# Mutating a minibinder against a bacterial DUF488 protein

Our target was a bacterial DUF488 domain-containing protein: MPDRPRVRIRRVYGAPLPDPLEKRVLVDRVWPRGMPKERLALDGWAREVAPSDELRRWFDHDPKRWSEFQRRYREELSGKRLELKKLAQLARGGTLVLLYGARDEERNQAVVLRDVLEEAV

Our starting point was a helical minibinder of 70 residues: SLEEELKKMSLEELAEFYIIVRDGIAKYLKTDKKKAAYLFKILGLIYDVTDDEQVDYFEKKYEEYLKAKQ

Modelled complex:
């Protein structure tokens, strides 16, 4: 077992200062409100793996829809194997930090992405 | 807590506070990274206690503030 996590998730508004051992990737489709680019210090913006606009609007952060959101989002991700490989490769180069804007830190797309990426390892 | 205090604020009090936070971010973004990081945390708390329409209002007030500052 590795001594430290390979994939982490962090909300953009509470994210710590950049760590040179980390690769930081934004996984929102839309840029987070009020966030200048230099603040995030992104290594990538993986917009292509974010949930579709239709799925995001349907979910609307409703806890009752969380289980179904995960199922539908995993289905969307099944067609994005190349993009997921790129993200997994970043994790092999060190710690991957998935950045997201959502208020609900427990039920968002970054949680699902971390799980999917950890399964692929 | 700050979140509890923010929940007690009126819309106009929140808009004024939003302007202070945004102005502080602009001031410290490149000169004091720890202070900027703290202000971004506060920005997130503002978004946590408000909805999209309120935030749209705050952005409009901030834009007006910037124009008046010119």
């Amino acid at each position: 077992m590795p001594d430290r996590p390979r994939v982490r998730i962090r909300r953009v508004y509470g994210a710590p200062l950049p760590d040179p051992l980390e690769k930081r990737v934004l996984v929102d489709r839309v840029w987070p409100r009020g966030m200048p680019k230099e603040r995030l210090a992104l290594d990538g913006w993986a917009r292509e793996v974010a949930p579709s606009d239709e799925l995001r609007r349907w979910f609307d952060h409703d806890p009752k829809r969380w289980s179904e959101f995960q199922r539908r989002y995993r289905e969307e991700l099944s067609g994005k194997r190349l993009e997921l490989k790129k993200l997994a490769q970043l994790a092999r180069g060190g710690t991957l930090v998935l950045l997201y804007g959502a208020r609900d830190e427990e039920r968002n797309q970054a949680v699902v992405l971390r799980d999917v990426l950890e399964e692929a390892v | 807590s700050l979140e509890e205090e923010l929940k007690k604020m009126s819309l106009e009090e929140l808009a004024e506070f939003y302007i202070i936070v945004r102005d502080g971010i602009a001031k410290y973004l490149k000169t004091d990274k720890k202070k900027a990081a703290y202000l971004f945390k506060i920005l997130g708390l503002i978004y946590d206690v408000t909805d999209d329409e309120q935030v749209d209002y705050f952005e409009k007030k901030y834009e007006e503030y910037l124009k008046a500052k010119q």

The site consisted mostly of loops. It took in the target's stretch from R11 to L17, a second stretch containing R33, G34, M35, P36, E38 and R39, and finally R103. The binder faced these residues mainly with its third helix, flanked by its second and fourth. Nothing was measured in a laboratory: structures and outcomes alike were computed.

Each variant was compared with the best design up to that point, which I will call the parent sequence. Mutations always refer to the binder.

## 1. D48W

We began at binder D48, which formed a salt bridge with target R11 and lay against R103, with a backbone hydrogen bond to it. Set against the parent sequence, the predicted affinity of D48W came out behind. The variant could not be placed reliably on the target. Tryptophan probably cost it a useful negative charge between the arginines.

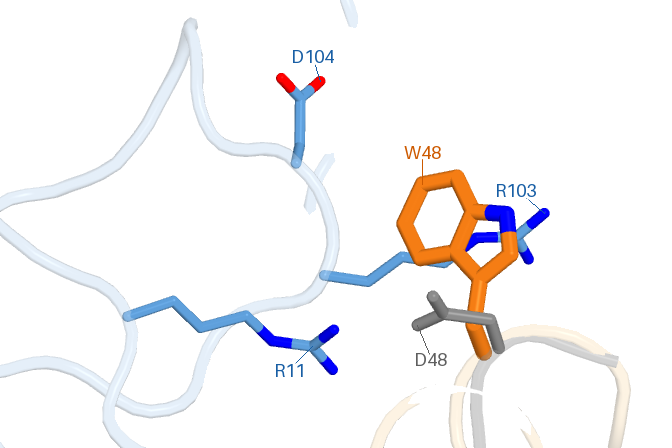
D48W overlaid on the parent's pose near target R11, R103 and D104, with the old side chain gray, the new one orange and target residues blue. Dashes in these pictures mark polar contacts in a single prediction; some don't hold up in repeat predictions, and the text doesn't count them.

## 2. G44F

Binder G44 only grazed target R11 and Y13. With G44F, predicted binding worsened, and no dependable binding mode emerged. Glycine has no side chain, so a phenyl ring may have filled space that the target needed in order to approach the helix.

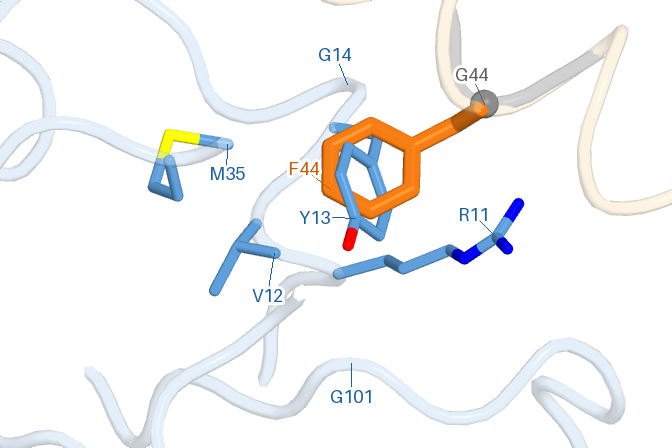
G44F overlaid on the parent's pose, near target R11, Y13 and M35.

## 3. L29P+F40R+K41R

Binder L29 rested on target P36, E38 and R39, and binder F40 on M35, P36 and R39. Binder K41 shared a backbone-to-backbone hydrogen bond with target Y13. L29P+F40R+K41R was expected to weaken the complex, whose geometry became uncertain. Proline may have disturbed the second helix, or R40 may have repelled target R39.

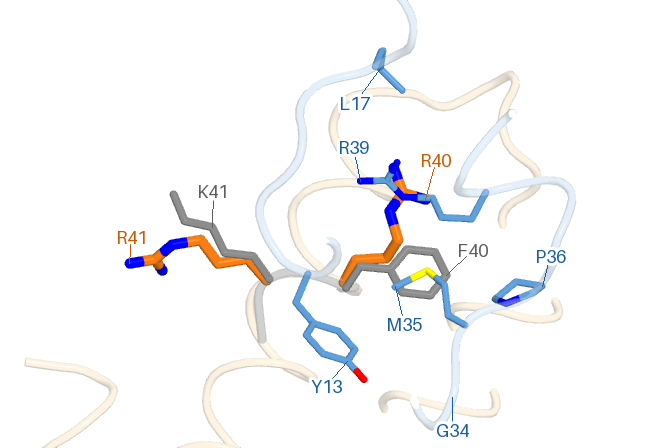
F40R and K41R overlaid on the parent's pose, near target Y13, M35, P36 and R39.

## 4. F40Y+Y47W+D48W

In the parent sequence, F40 covered target M35, P36 and R39, Y47 met target Y13 and R33, and D48 engaged target R11 and R103. Built from it, F40Y+Y47W+D48W was the weaker binder in the prediction, with no trustworthy placement. D48W had already lost on its own, so this told us little about the other two mutations.

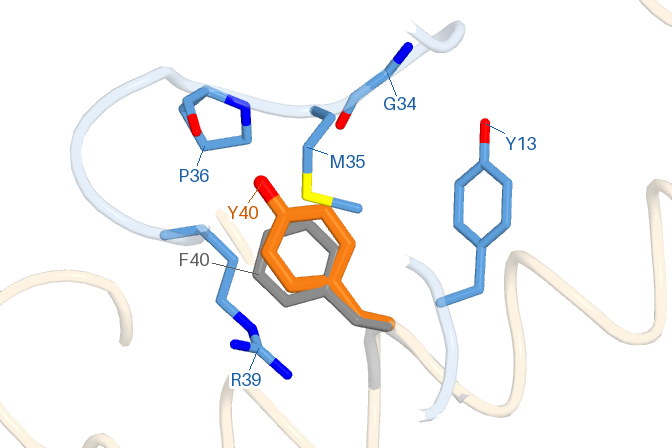
F40Y overlaid on the parent's pose, near target M35, P36 and R39.

## 5. V55Y

On the binder's fourth helix, V55 leaned against target R33. The computed affinity of V55Y fell behind that of the parent sequence. There were no reliable contacts to inspect, but the ring may have crowded an arginine already paired with binder D52 and D56.

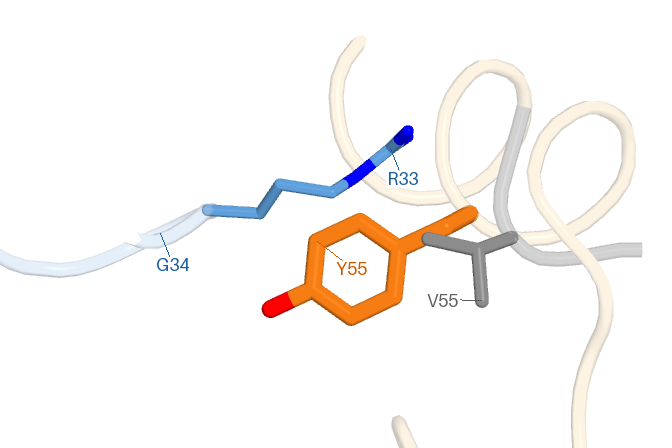
V55Y beside target R33 and G34.

## 6. F40W+K41D+G44I

Here binder F40 lay on target M35, P36 and R39, while K41 bonded to the target's Y13 backbone and G44 skimmed its R11 and Y13. The modelled consequence of F40W+K41D+G44I was poorer binding, with no clear docking arrangement. Added bulk at binder positions 40 and 44 was a plausible cause, although neither was isolated.

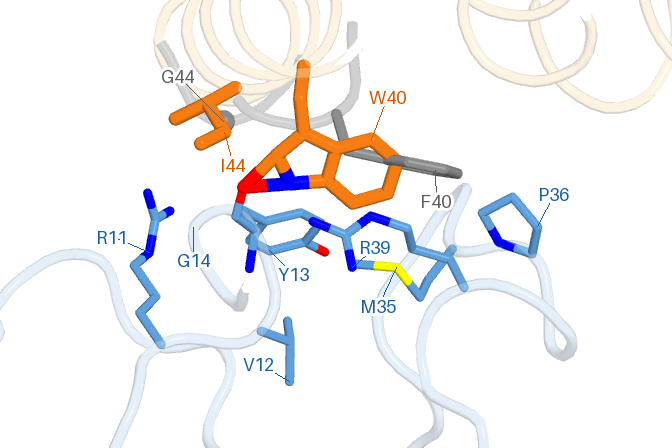
F40W and G44I near target R11, Y13, M35 and R39.

## 7. F40T

F40T replaced the binder's ring over target M35, P36 and R39 with a small polar side chain. This mutation was expected to strengthen the complex greatly, and it entered the parent sequence.

T40 still touched target M35 and R39, and now hydrogen-bonded to R39. Binder K41 lost its backbone bond, but binder R22, I25 and K30 reached target G34, P36 and E38, respectively. I would infer that removing the ring let the second helix settle against the target, with the hydroxyl adding a polar anchor.

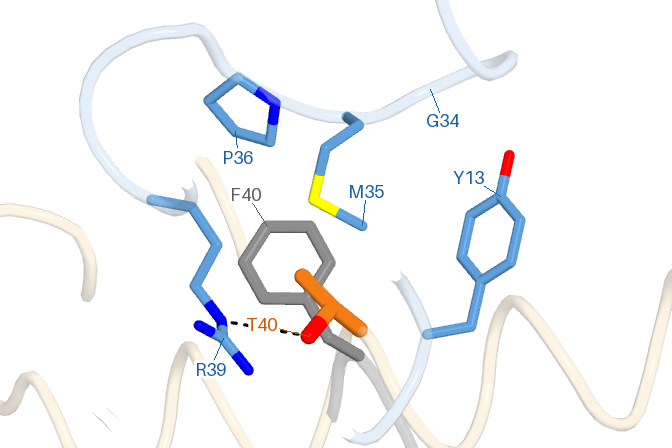
F40T among target Y13, G34, M35, P36 and R39.

## 8. A37D

Binder A37 sat against target R39. The A37D variant, built from the new parent sequence, was predicted to be much the weaker binder. Yet D37 formed a salt bridge with R39, and binder T40 gained contact with target Y13. Those contacts did not explain the loss, although stripping water from a carboxylate can cost more than a salt bridge repays.

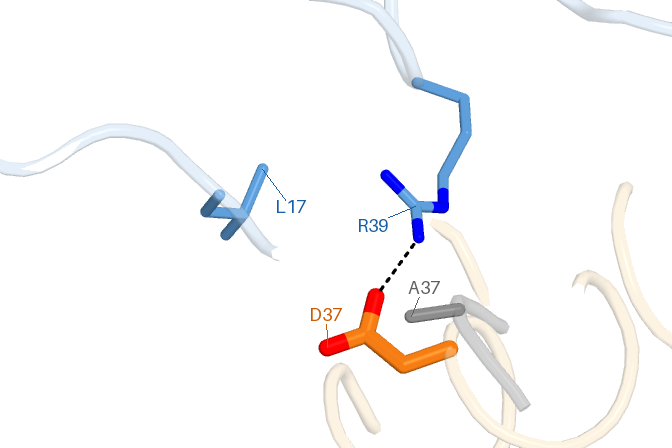
A37D beside target L17 and R39.

## 9. K33Y+G44V+Y47T

Binder K33 touched target L17, and binder G44 brushed R11 and Y13. Binder Y47 lay against Y13 and R33, hydrogen-bonding to the R33 backbone. In predicted affinity, K33Y+G44V+Y47T came out far behind the parent sequence, and it found no convincing position. Losing the aromatic contact or filling the space beside the glycine could have been responsible.

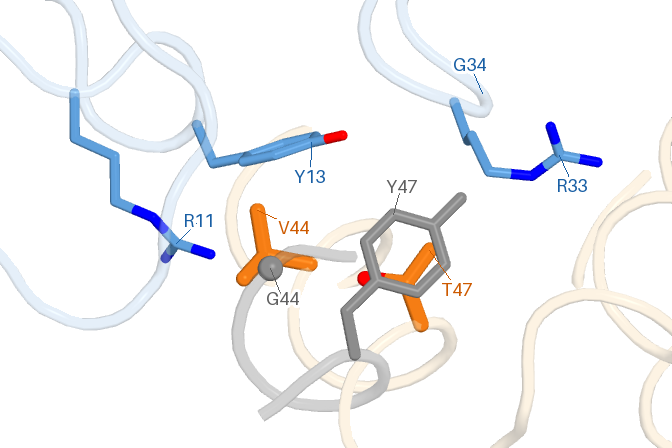
Y47T and G44V near target R11, Y13, R33 and G34.

## 10. L14Q+T40F+K41Q

Binder L14 had no lasting target contact, while T40 engaged target M35 and R39, and K41 touched target G14. With L14Q+T40F+K41Q, computed binding worsened sharply.

F40 regained target P36, and Q41 restored the backbone bond to target Y13, but binder R22, I25 and A37 lost their contacts. This largely undid the earlier rearrangement, again suggesting that the ring held the second helix away.

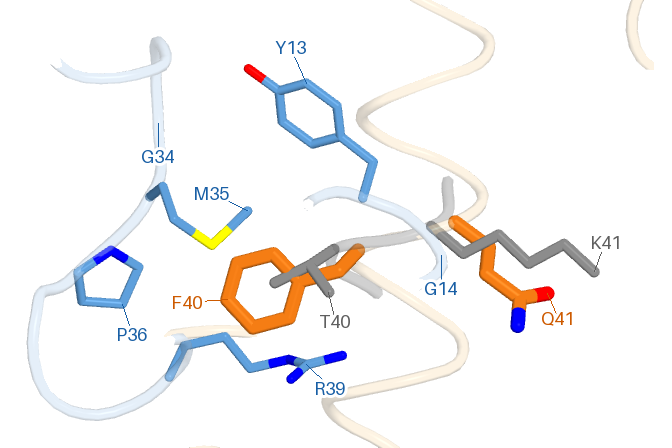
T40F and K41Q near target Y13, G14, M35, P36 and R39.

## 11. A37W

A37W put a large ring where the binder's alanine had touched target R39. It was expected to weaken the complex substantially. W37 contacted target G14 and R39 and hydrogen-bonded to the G14 and A15 backbone, while binder K30 lost target E38. The ring perhaps gained local contacts at the expense of the overall fit.

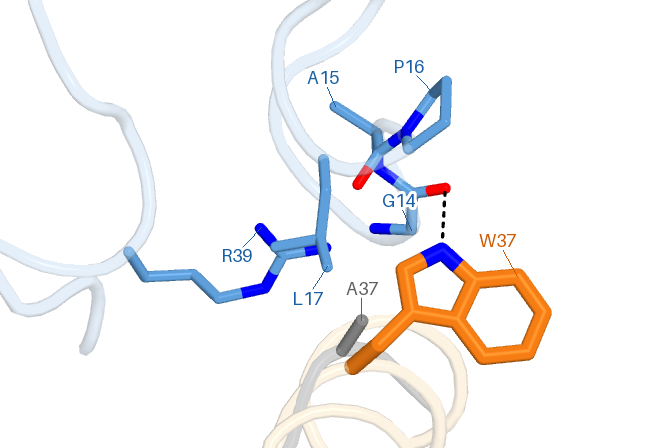
A37W near target G14, A15, P16, L17 and R39.

## 12. K33A

Binder K33 rested against target L17. In the prediction, K33A was neither stronger nor weaker than the parent sequence, and it was not kept. Alanine still reached L17, although binder A37 lost target R39. The lysine's length and charge therefore seemed dispensable.

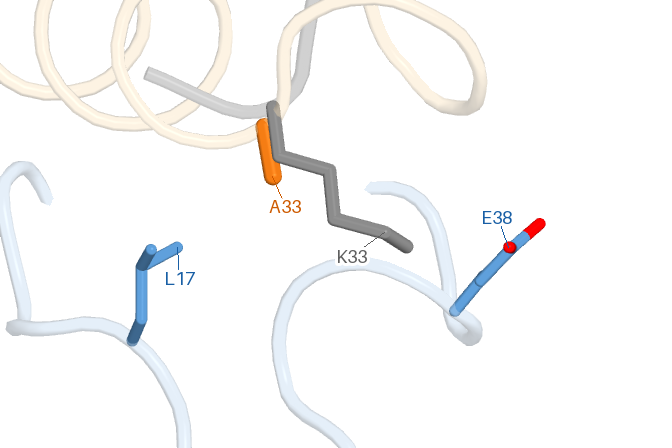
K33A beside target L17 and E38.

## 13. A37V+K41Y+V55A

Binder A37, K41 and V55 touched target R39, G14 and R33, respectively. The predicted affinity of A37V+K41Y+V55A came out ahead, and all three mutations joined F40T in the parent sequence.

V37 contacted target G14, L17 and R39, whereas Y41 only skimmed target Y13 and G14. A55 stayed against target R33, which gained salt bridges with binder D52 and E59. Valine may have offered a fit that charged aspartate and bulky tryptophan could not, and alanine may have made room around R33. No single mutation could be given the credit.

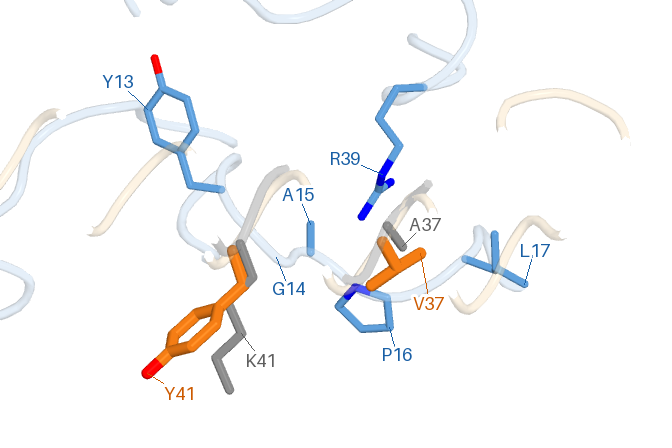
A37V and K41Y near target Y13, G14, L17 and R39.

## 14. L29K+V37A+D52W

Binder L29 covered target P36, E38 and R39, binder V37 met G14, L17 and R39, and binder D52 paired with R33. With L29K+V37A+D52W, modelled binding became much worse.

K29 kept target P36 and formed a salt bridge with E38. However, A37 and W52 made only glancing contacts, and binder A55 lost target R33. The new charge pair apparently could not offset those losses.

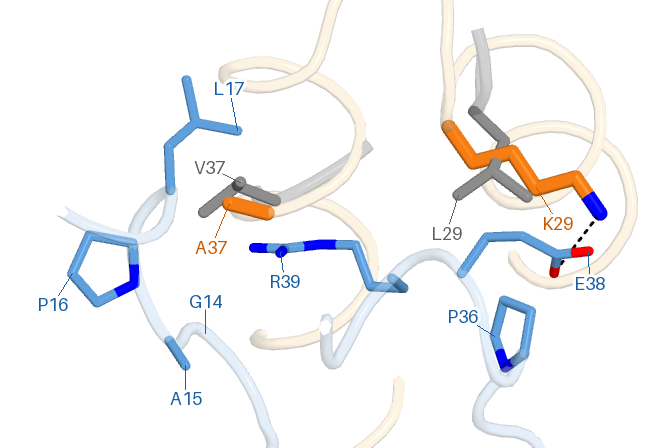
V37A and L29K near target G14, L17, P36, E38 and R39.

## 15. D23V+Y38E+K69N

Binder D23, Y38 and K69 had no persistent contact with the target. D23V+Y38E+K69N was expected to leave the complex about as strong as before, so the parent sequence stayed.

The replacements did not engage the target either. Elsewhere, an unfavorable approach of binder K7 to target R103 disappeared, as did the salt bridge from binder E59 to target R33. These effects may have cancelled.

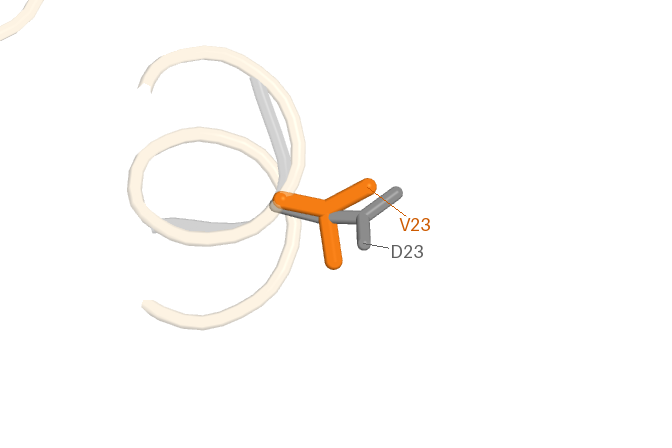
D23V, with no target residue close enough to be drawn.

## 16. E59D

Binder E59 lay against target R33 and formed a salt bridge with it. The E59D variant was predicted to bind about as well as the parent sequence, and was not carried forward. The shorter acid kept both interactions, which probably explained the tolerance. Elsewhere, binder T40 regained its hydrogen bond to target R39, K7 no longer crowded target R103, and D52 lost its bridge to target R33.

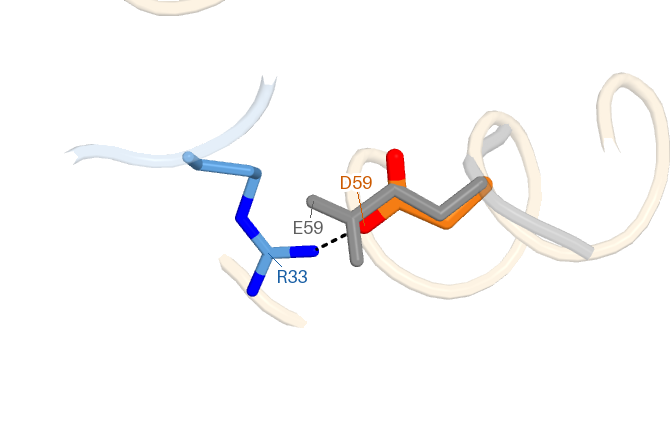
E59D beside target R33.

## 17. I25V+T40M+D52W

Binder I25 touched target P36, and binder D52 paired with R33. Binder T40 met target M35 and R39 while hydrogen-bonding to the G14 backbone. The computed affinity of I25V+T40M+D52W fell far behind that of the parent sequence.

V25 kept its contact, and M40 covered target M35, P36 and R39 without the hydrogen bond. W52 lay on target R33 without a salt bridge. Trading polar interactions for bulk was the likely problem, though the mutations were not separated.

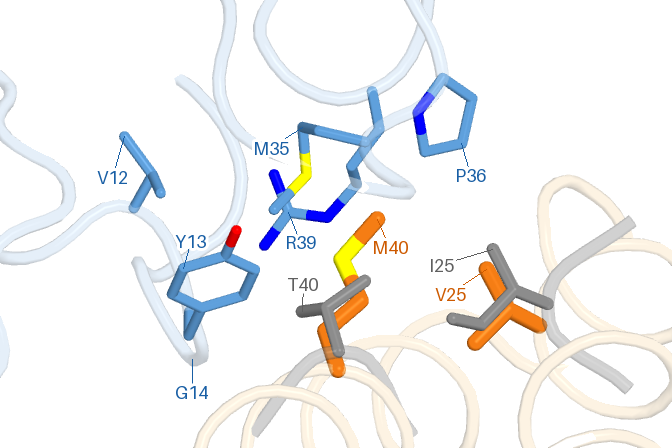
T40M and I25V near target G14, M35, P36 and R39.

## What this target wanted from a binder

The best design carried A37V+F40T+K41Y+V55A and was predicted to bind far better than the start, with a confidently modelled interface.

Its sequence was: SLEEELKKMSLEELAEFYIIVRDGIAKYLKTDKKKAVYLTYILGLIYDVTDDEQADYFEKKYEEYLKAKQ

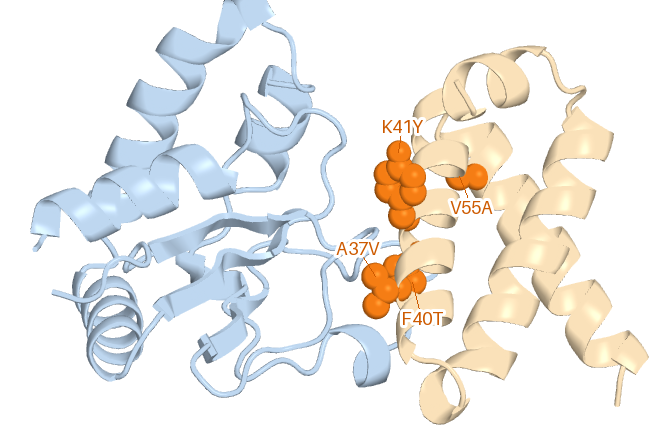
The whole final complex, with the target pale blue, the binder pale orange and side chains that differ from the start as orange spheres.

Above all, the predictions favored a compact face on the binder's third helix. Threonine at position 40, against target M35 and R39, gave the clearest gain. Valine at 37 reached target G14, L17 and R39, although its benefit was seen only in combination. Alongside them, binder I25 and L29 supplied nonpolar contact with target P36, and binder L43 and Y47 with target Y13.

The predictions also favored acids facing particular target arginines: binder D48 at R11, E3 at R103, and D52, D56 and E59 around R33, with a small residue at binder position 55. Either acid served at 59, and alanine sufficed at 33.

They disfavored aspartate or tryptophan at binder position 37 and large rings at 44, 48 and 55. Every variant that put a bulky residue at 40 or 52 also lost, always in company with other mutations. A new salt bridge or hydrogen bond was not enough in itself: the favored side chains appeared to be those that let the neighboring helices reach the target too.